# Mutating a minibinder against a Roseburia HPr target

The target is the PTS HPr component phosphorylation site from Roseburia.

Target sequence: MNNRWKIVEYYIYTRTKQEDFVLKQVEVLIDAPEKAKKLCHILSGHKGAFDLAKGRYIVDGKSIIGVCTMDLSKPLTLTIHEEDDTVMEEIREFVVKGR

Starting binder: SKKLTAKARLAFILAIILDDDDLSIEEKKKILNDIYKYVGSKNPKENIKKLLKKYGYPGIDVDLLLKFVKYFDSKEELEEFFKEIFDIAIKLSQ

Computed backbone of the complex, before any changes:
Amino acid sequence: MNNRWKIVEYYIYTRTKQEDFVLKQVEVLIDAPEKAKKLCHILSGHKGAFDLAKGRYIVDGKSIIGVCTMDLSKPLTLTIHEEDDTVMEEIREFVVKGR
Amino acid sequence: SKKLTAKARLAFILAIILDDDDLSIEEKKKILNDIYKYVGSKNPKENIKKLLKKYGYPGIDVDLLLKFVKYFDSKEELEEFFKEIFDIAIKLSQ
Repeated sequence: MNNRWKIVEYYIYTRTKQEDFVLKQVEVLIDAPEKAKKLCHILSGHKGAFDLAKGRYIVDGKSIIGVCTMDLSKPLTLTIHEEDDTVMEEIREFVVKGR
Repeated sequence: SKKLTAKARLAFILAIILDDDDLSIEEKKKILNDIYKYVGSKNPKENIKKLLKKYGYPGIDVDLLLKFVKYFDSKEELEEFFKEIFDIAIKLSQ
């Protein structure tokens, strides 16, 4: 569980020497249809890549159909593959403990 | 770069499996080898979905996985990538 991020970070660092390439992971709660729709809309407005994951589940954060296959009643881990910090302000309302 | 980002996202999908304490090293290796094999098969999506469901990963988005695979220039590059991610996972588990 706790090594999955280290595996990705190791791979990326050896390729780019850029430790900040995959640096942002936040916990989000989107436990209503309007929250899920709004998050997907926000993420889709950015050129970067975003994955939502929990345990053994992972979907594209820009895909509303994919997101709706997740158990939305519980916090999900959002991985942000974008250096631009503006997305963090836009999604703040969804962010929960574990920042 | 889009290619490096796709590789990172594929690496994370593989890492979900490789960081699973309920799987033996041999099972992790077999699952990755089977995924790689099925990417080149006639029905990759269906074969990979059945494989992942069998091992308890019905929530890994196979369309997403196959999207990232398209960024690899050859089967050899993809095979080398799978071996590299597996080796990293084993190294970090020690």

All structures and mutation effects here come from computer predictions, not measurements.

## Trial 1: Asp19Thr

Does the binder mutation Asp19Thr raise predicted affinity?

Result: No, it is about unchanged. In the binder's first helix, threonine still touches target Asn3 and Arg4 but loses Met1 and a hydrogen bond to the Asn3 backbone, suggesting these are dispensable. The starting design remains the parent, the best so far.

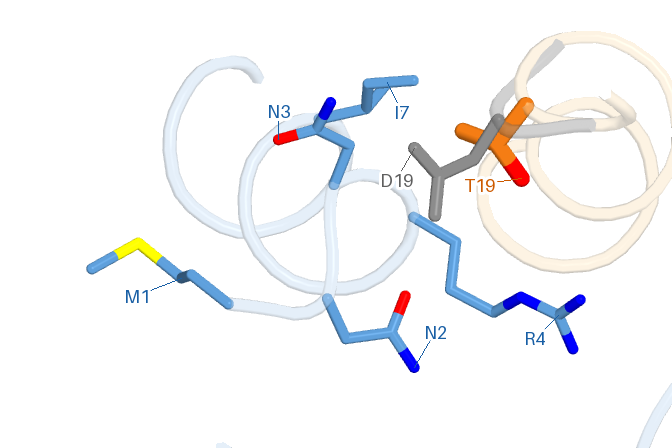
Asp19Thr beside target Met1, Asn3 and Arg4, with the old side chain gray, the new orange and target residues blue. These views use one predicted model apiece and draw its polar contacts as dashes; the text follows the consensus of the predictions, so the two can differ.

## Trial 2: Phe12Val

Does Phe12Val leave predicted binding better or worse?

Result: Worse. This first-helix ring reaches target Arg4, Trp5, Val8, Ala53 and Ile58, while valine keeps only Val8 and Ile58. Binder Asp61 also loses its backbone hydrogen bond to target Ile58. This parent apparently cannot offset those losses.

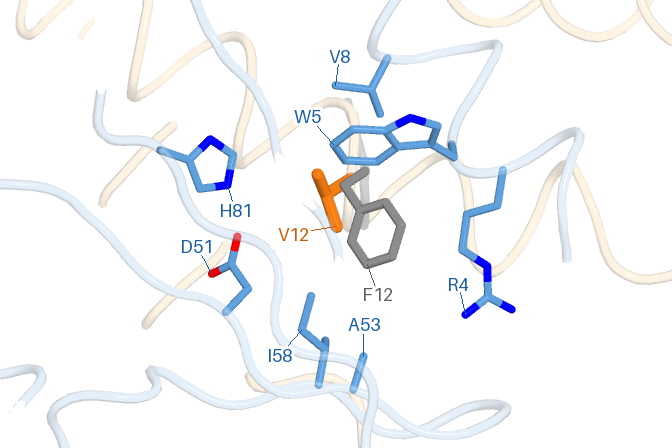
Phe12Val with target Trp5, Val8 and Ile58.

## Trial 3: Ala15Trp and Phe81Trp

Do Ala15Trp and Phe81Trp loosen the modelled hold?

Result: Yes, it weakens. Binder Ala15 sits against target Arg4 and Ile7, and binder Phe81 against target Tyr11. Tryptophan may crowd either site, but the variant cannot be placed reliably.

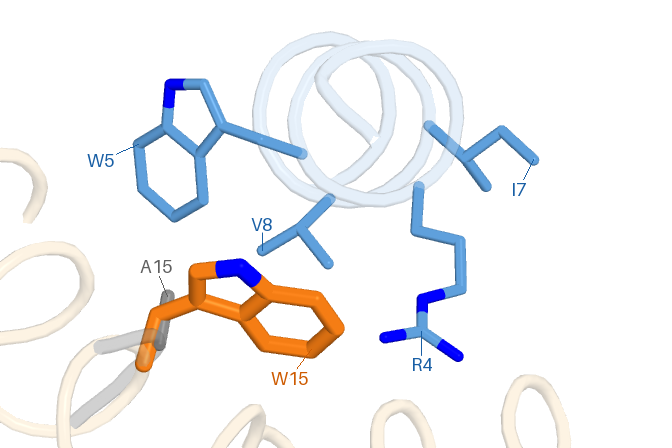
Ala15Trp with target Arg4 and Ile7.

## Trial 4: Leu18Phe

Would skipping Leu18Phe mean missing a better binder?

Result: No, predicted binding declines. This first-helix leucine only grazes target Ile7, and the new ring's position is uncertain, so contacts do not explain the decline.

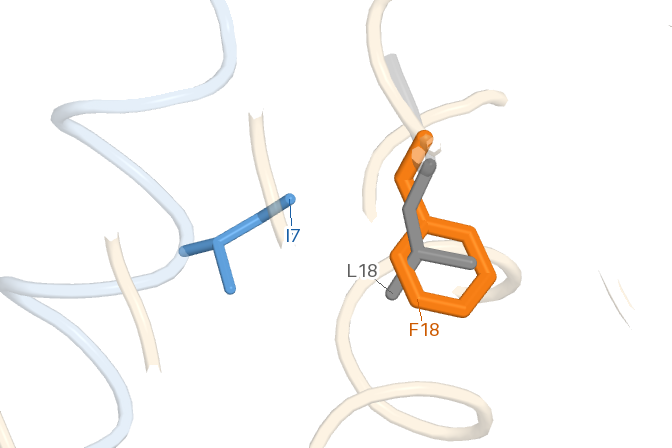
Leu18Phe with target Ile7.

## Trial 5: Arg9Met and Ile16Tyr

If we make Arg9Met and Ile16Tyr, do we lose predicted affinity?

Result: Yes, it falls. Neutral methionine cannot reproduce binder Arg9's salt bridges to target Asp51 and Asp60. Tyrosine adds bulk where isoleucine meets target Arg4, Arg56 and Ile58. Either could hurt, and the new contacts are unresolved.

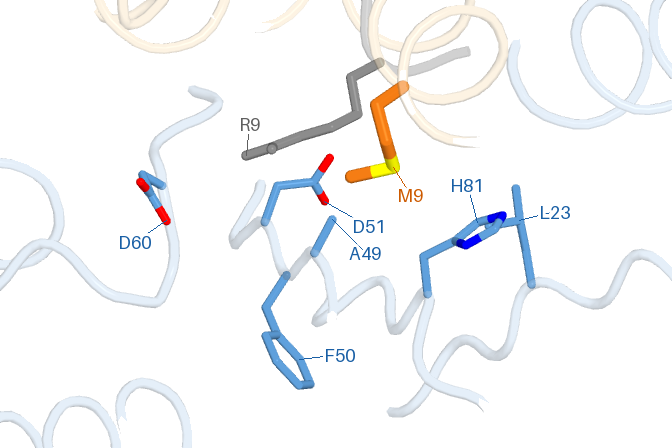
Arg9Met with target Asp51 and Asp60.

## Trial 6: Ala8Val and Arg9Glu

Do Ala8Val and Arg9Glu bring a gain in computed affinity?

Result: No, they reduce it. Valine keeps target Ile12 and adds Phe21 and His81. Glutamate hydrogen-bonds to target His81 but replaces arginine's salt bridges with a negative charge near target Asp51. That repulsion plausibly outweighs the added packing.

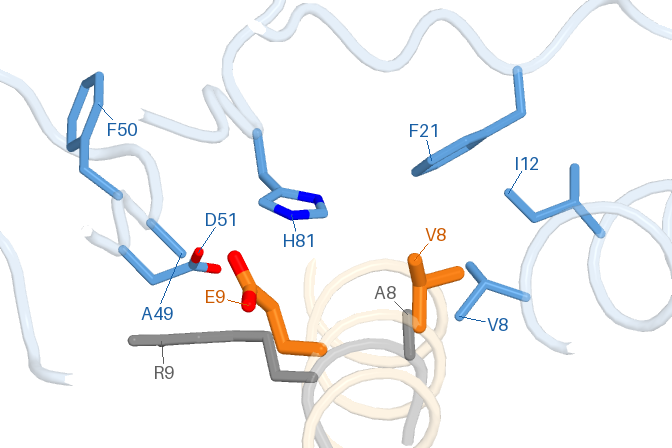
Arg9Glu and Ala8Val with target Ile12, Asp51 and His81.

## Trial 7: Lys7Ile, Phe81Gly, Ile85Leu and Ala89Ile

Is predicted binding better or worse with these mutations?

Result: Far worse. Binder Lys7, Phe81 and Ile85 surround target Tyr11, while binder Ala89 meets target Ile7. Glycine removes a ring and may destabilize the fifth helix, though no dependable structure emerges and no mutation is isolated.

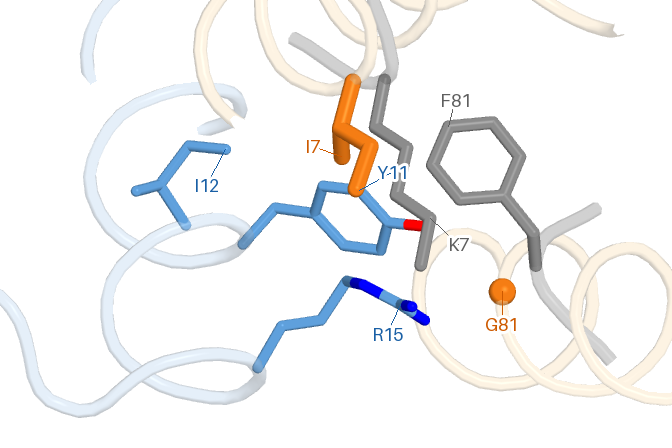
Lys7Ile and Phe81Gly with target Tyr11, Ile12 and Arg15.

## Trial 8: Phe81Tyr

Does Phe81Tyr weaken the predicted grip?

Result: Yes, it does. Both rings rest against target Tyr11, so contacts leave the loss unexplained. Tyrosine's added hydroxyl may be costly to bury.

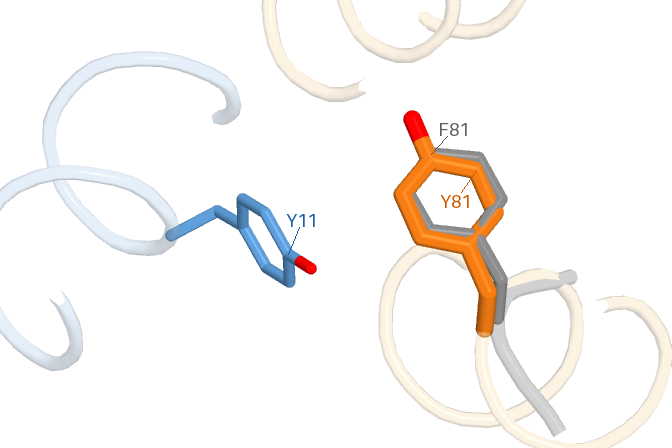
Phe81Tyr with target Tyr11.

## Trial 9: Lys7Ile, Ala15Trp and Lys67Arg

Would leaving out this combination cost us a better binder?

Result: No, computed binding declines. In the parent, Lys7 touches target Tyr11, Ala15 meets target Arg4 and Ile7, and Lys67 brushes target Asp60. Tryptophan's bulk is again a suspect, but the variant's placement is unclear.

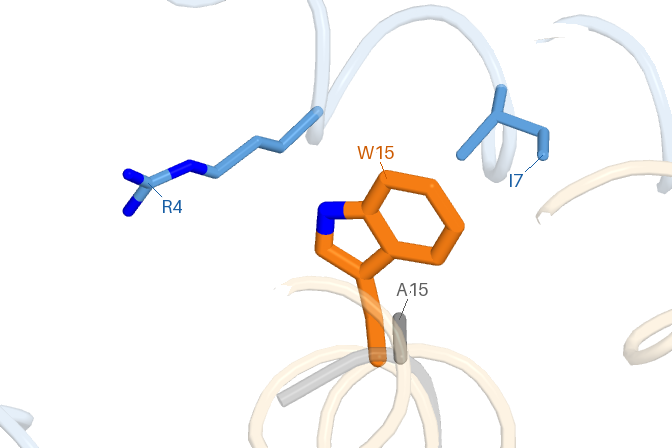
Ala15Trp with target Arg4 and Ile7.

## Trial 10: Asp19Gln and Gly59Trp

Do we lose predicted affinity with Asp19Gln and Gly59Trp?

Result: Yes, it falls steeply. Binder Asp19 hydrogen-bonds to target Asn3, and the binder's loop residue Gly59 pairs backbones with target Ile58. Tryptophan may disfavor a loop shape that glycine allows, although no reliable structure confirms this.

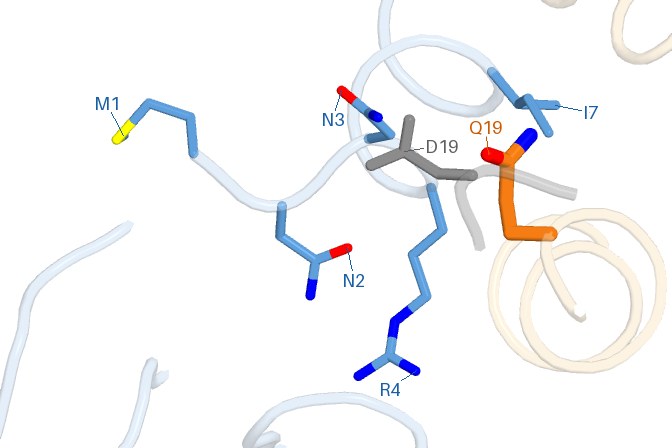
Asp19Gln with target Asn3 and Arg4.

## Trial 11: Gly56Asp and Ile85Arg

Do Gly56Asp and Ile85Arg improve modelled affinity?

Result: No, they reduce it greatly. Binder Gly56 hydrogen-bonds through its backbone to target Arg56, and binder Ile85 lies against target Tyr11. The new arrangement is uncertain, but a strained loop or a buried charge could be responsible.

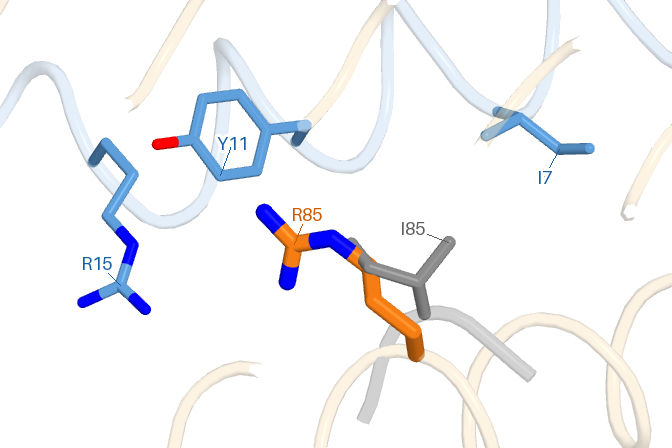
Ile85Arg with target Ile7, Tyr11 and Arg15.

## Trial 12: Asp19Gln and Tyr57Glu

Do Asp19Gln and Tyr57Glu make predicted binding better or worse?

Result: Worse. Glutamate removes the binder ring lying against target Arg56, and glutamine removes a negative charge near target Arg4. Without a trustworthy model of the complex, either remains a possible cause.

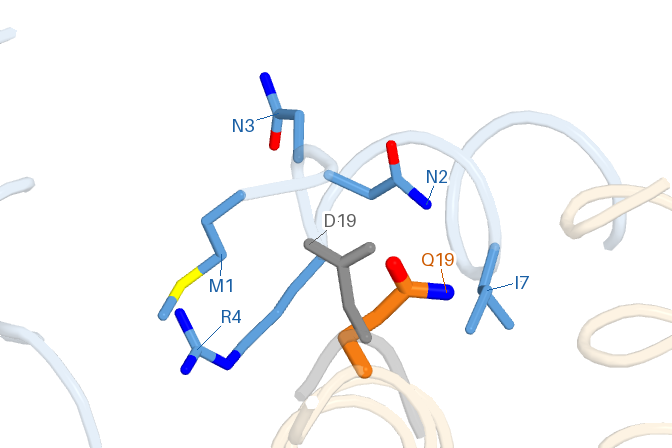
Asp19Gln with target Met1, Asn3 and Arg4.

## Trial 13: Arg9Met, Ala11Phe, Leu64Asn and Glu84Val

Does this set loosen the computed hold?

Result: Yes, severely. It removes binder Arg9's salt bridges and binder Glu84's bridge to target Arg15. It also adds bulk near target Val8 and swaps the leucine beside target Val59 and Asp60 for a polar residue. The new contacts are unknown, and these effects cannot be separated.

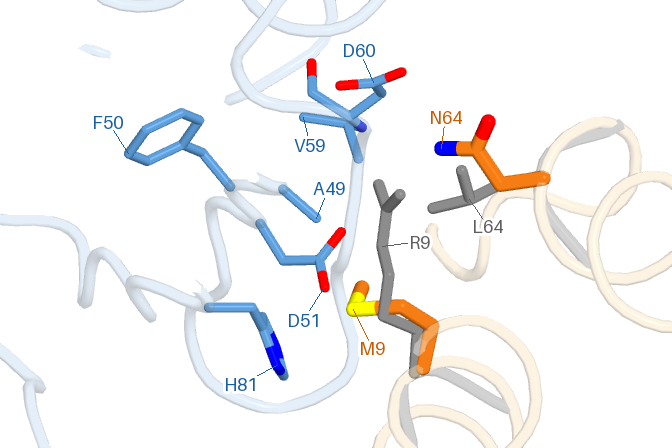
Arg9Met and Leu64Asn, laid onto the parent's pose, with target Asp51, Val59 and Asp60.

## Trial 14: Ala8Lys, Asp34Glu, Lys75Ile and Leu92Val

Would skipping this set mean missing a better binder?

Result: Yes, predicted binding improves, and this becomes the parent. Binder Lys8 keeps target Ile12 and extends to Val8 and His81, hydrogen-bonding to the latter's backbone. Binder Val92 retains target Lys6 and Ile7, while binder positions 34 and 75 make no lasting contact.

Elsewhere in the binder, Asp19 gains a salt bridge to target Arg4, Phe12 trades target Arg4 for Leu23, and Leu4 loses target Thr16 and Phe21. Lysine's reach may help, but the credit belongs to the whole set.

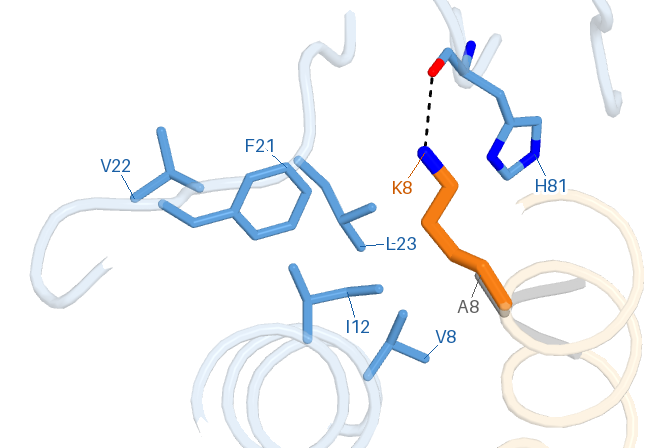
Ala8Lys with target Val8, Ile12 and His81.

## Trial 15: Phe12Val

If we make Phe12Val in this parent, do we lose predicted affinity?

Result: No, we gain it, and valine is carried forward. It keeps target Trp5, Val8 and Ile58 while giving up Leu23, Ala53 and Thr79. Binder Arg9 gains a hydrogen bond to target Phe50's backbone, though binder Asp19 loses its salt bridge.

The same mutation hurts in trial 2, so its effect depends on the surrounding sequence. Perhaps the smaller residue lets the Lys8-bearing helix settle better.

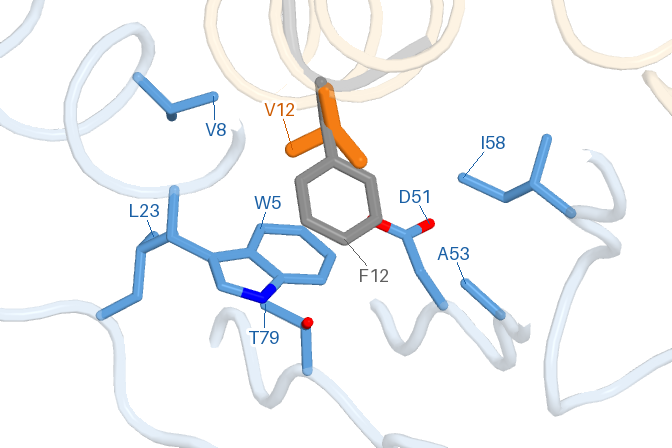
Phe12Val with target Trp5, Val8, Leu23 and Ile58.

## Trial 16: Val12Leu, Ile16Trp, Asp20Ile and Asp22Gln

Does this combination raise predicted affinity?

Result: No, it drops sharply. The binder's loop residues Asp20 and Asp22 form salt bridges with target Arg56, which neutral replacements cannot do. Leucine and tryptophan may also crowd target Ile58, though their placement is unreliable.

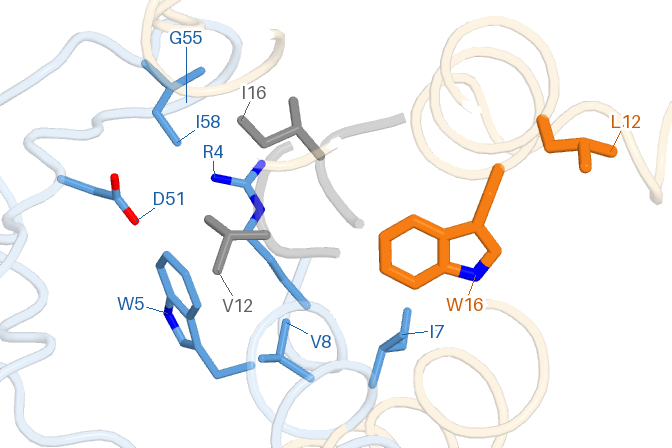
Ile16Trp and Val12Leu, laid onto the parent's pose, with target Arg4, Trp5 and Ile58.

## Trial 17: Lys7Phe, Arg9Lys, Ala15Met and Ile16Tyr

Do these mutations leave modelled binding better or worse?

Result: Far worse. The first helix gains bulk facing target Tyr11, Arg4, Ile7 and Ile58. Lysine keeps arginine's charge but may lack its reach toward target Asp51 and Asp60. With no clear bound structure, both explanations are tentative.

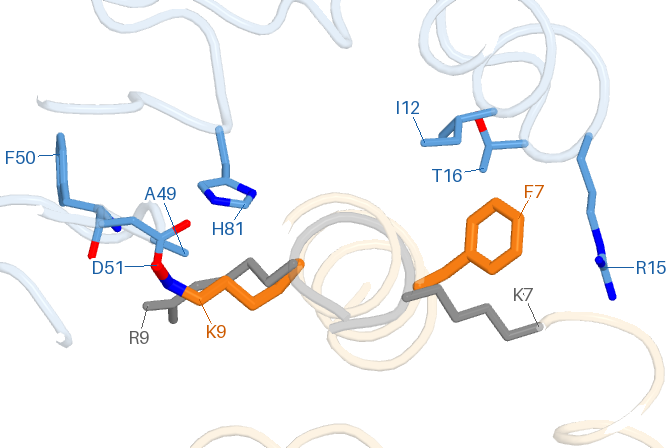
Arg9Lys and Lys7Phe with target Ile12, Arg15 and Asp51.

## Trial 18: Thr5Glu and Tyr57Phe

Do Thr5Glu and Tyr57Phe weaken the predicted hold?

Result: No, it becomes firmer, and both join the parent. Phenylalanine preserves the ring contact with target Arg56. Threonine skims target Ala49 and His81, glutamate only His81. Binder Lys8 and Arg9 gain hydrogen bonds to target His81, while Arg9 lets go of target Ala49, Phe50 and Asp60. This rearrangement may help, but neither mutation is tested alone.

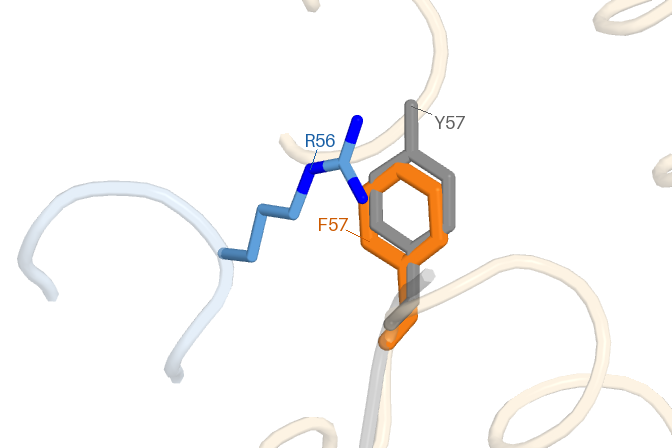
Tyr57Phe with target Arg56.

## Trial 19: Ala15Thr, Phe68Pro and Ala89Lys

Would passing over these mutations cost us a better binder?

Result: Yes, predicted binding improves, so they are kept. Binder position 15 shifts from target Arg4 to Trp5, Lys89 still meets target Ile7, and position 68 stays off the interface. Binder Lys8 and Val12 pick up target Leu23, while binder Arg9 regains target Ala49 but loses its Asp51 salt bridge and His81 hydrogen bond. The added packing may outweigh those losses.

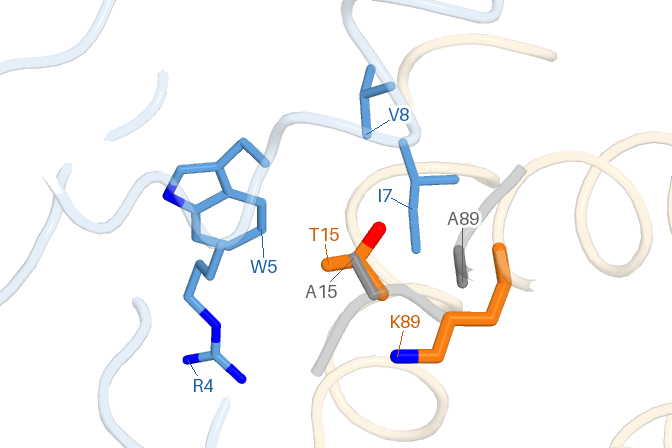
Ala15Thr and Ala89Lys with target Arg4, Trp5 and Ile7.

## The resulting design

Trial 19 gives the best design, predicted to bind far better than the start. It carries Thr5Glu, Ala8Lys, Phe12Val, Ala15Thr, Asp34Glu, Tyr57Phe, Phe68Pro, Lys75Ile, Ala89Lys and Leu92Val.

Final binder: SKKLEAKKRLAVILTIILDDDDLSIEEKKKILNEIYKYVGSKNPKENIKKLLKKYGFPGIDVDLLLKPVKYFDSIEELEEFFKEIFDIKIKVSQ

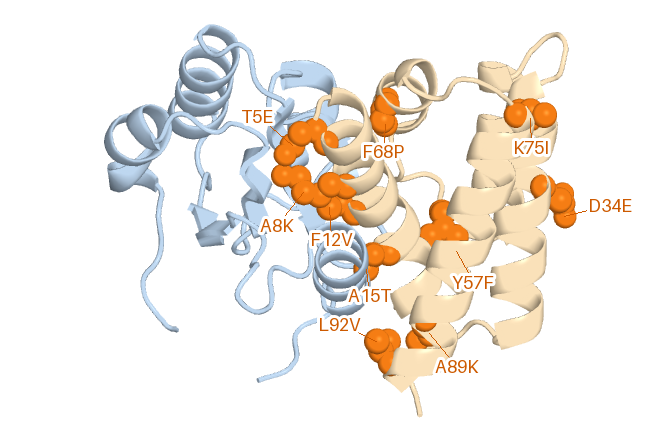
The final complex, with the target pale blue, the binder pale orange and mutated side chains as orange spheres.

## What this target wants

The predictions favor a first binder helix with long, positive side chains at 8 and 9 beside target His81, and modest ones at 12, 15 and 16 around target Trp5. Valine at 12 is favored only after the trial 14 mutations. Every variant replacing binder Arg9 fares worse, though all carry other mutations and its salt bridges are absent from the final model.

The favored binder also keeps acids facing arginines: Asp19 at target Arg4, Asp20 at target Arg56 and Glu84 at target Arg15. Its loop offers a ring at 57 to target Arg56 and backbone hydrogen bonds from Gly59 and Asp61 to target Ile58, which binder Ile13, Ile60 and Leu64 also cover. Hydrophobic binder residues Phe81, Ile85 and Ile88 gather around target Tyr11.

The predictions argue against binder Phe18 and Tyr81, each tested alone. Less certainly, because the evidence comes from combinations, they disfavor bulky residues at binder positions 15 and 16, an acid at 9, a charge at 85, and replacing the loop glycines or the acids facing target Arg56.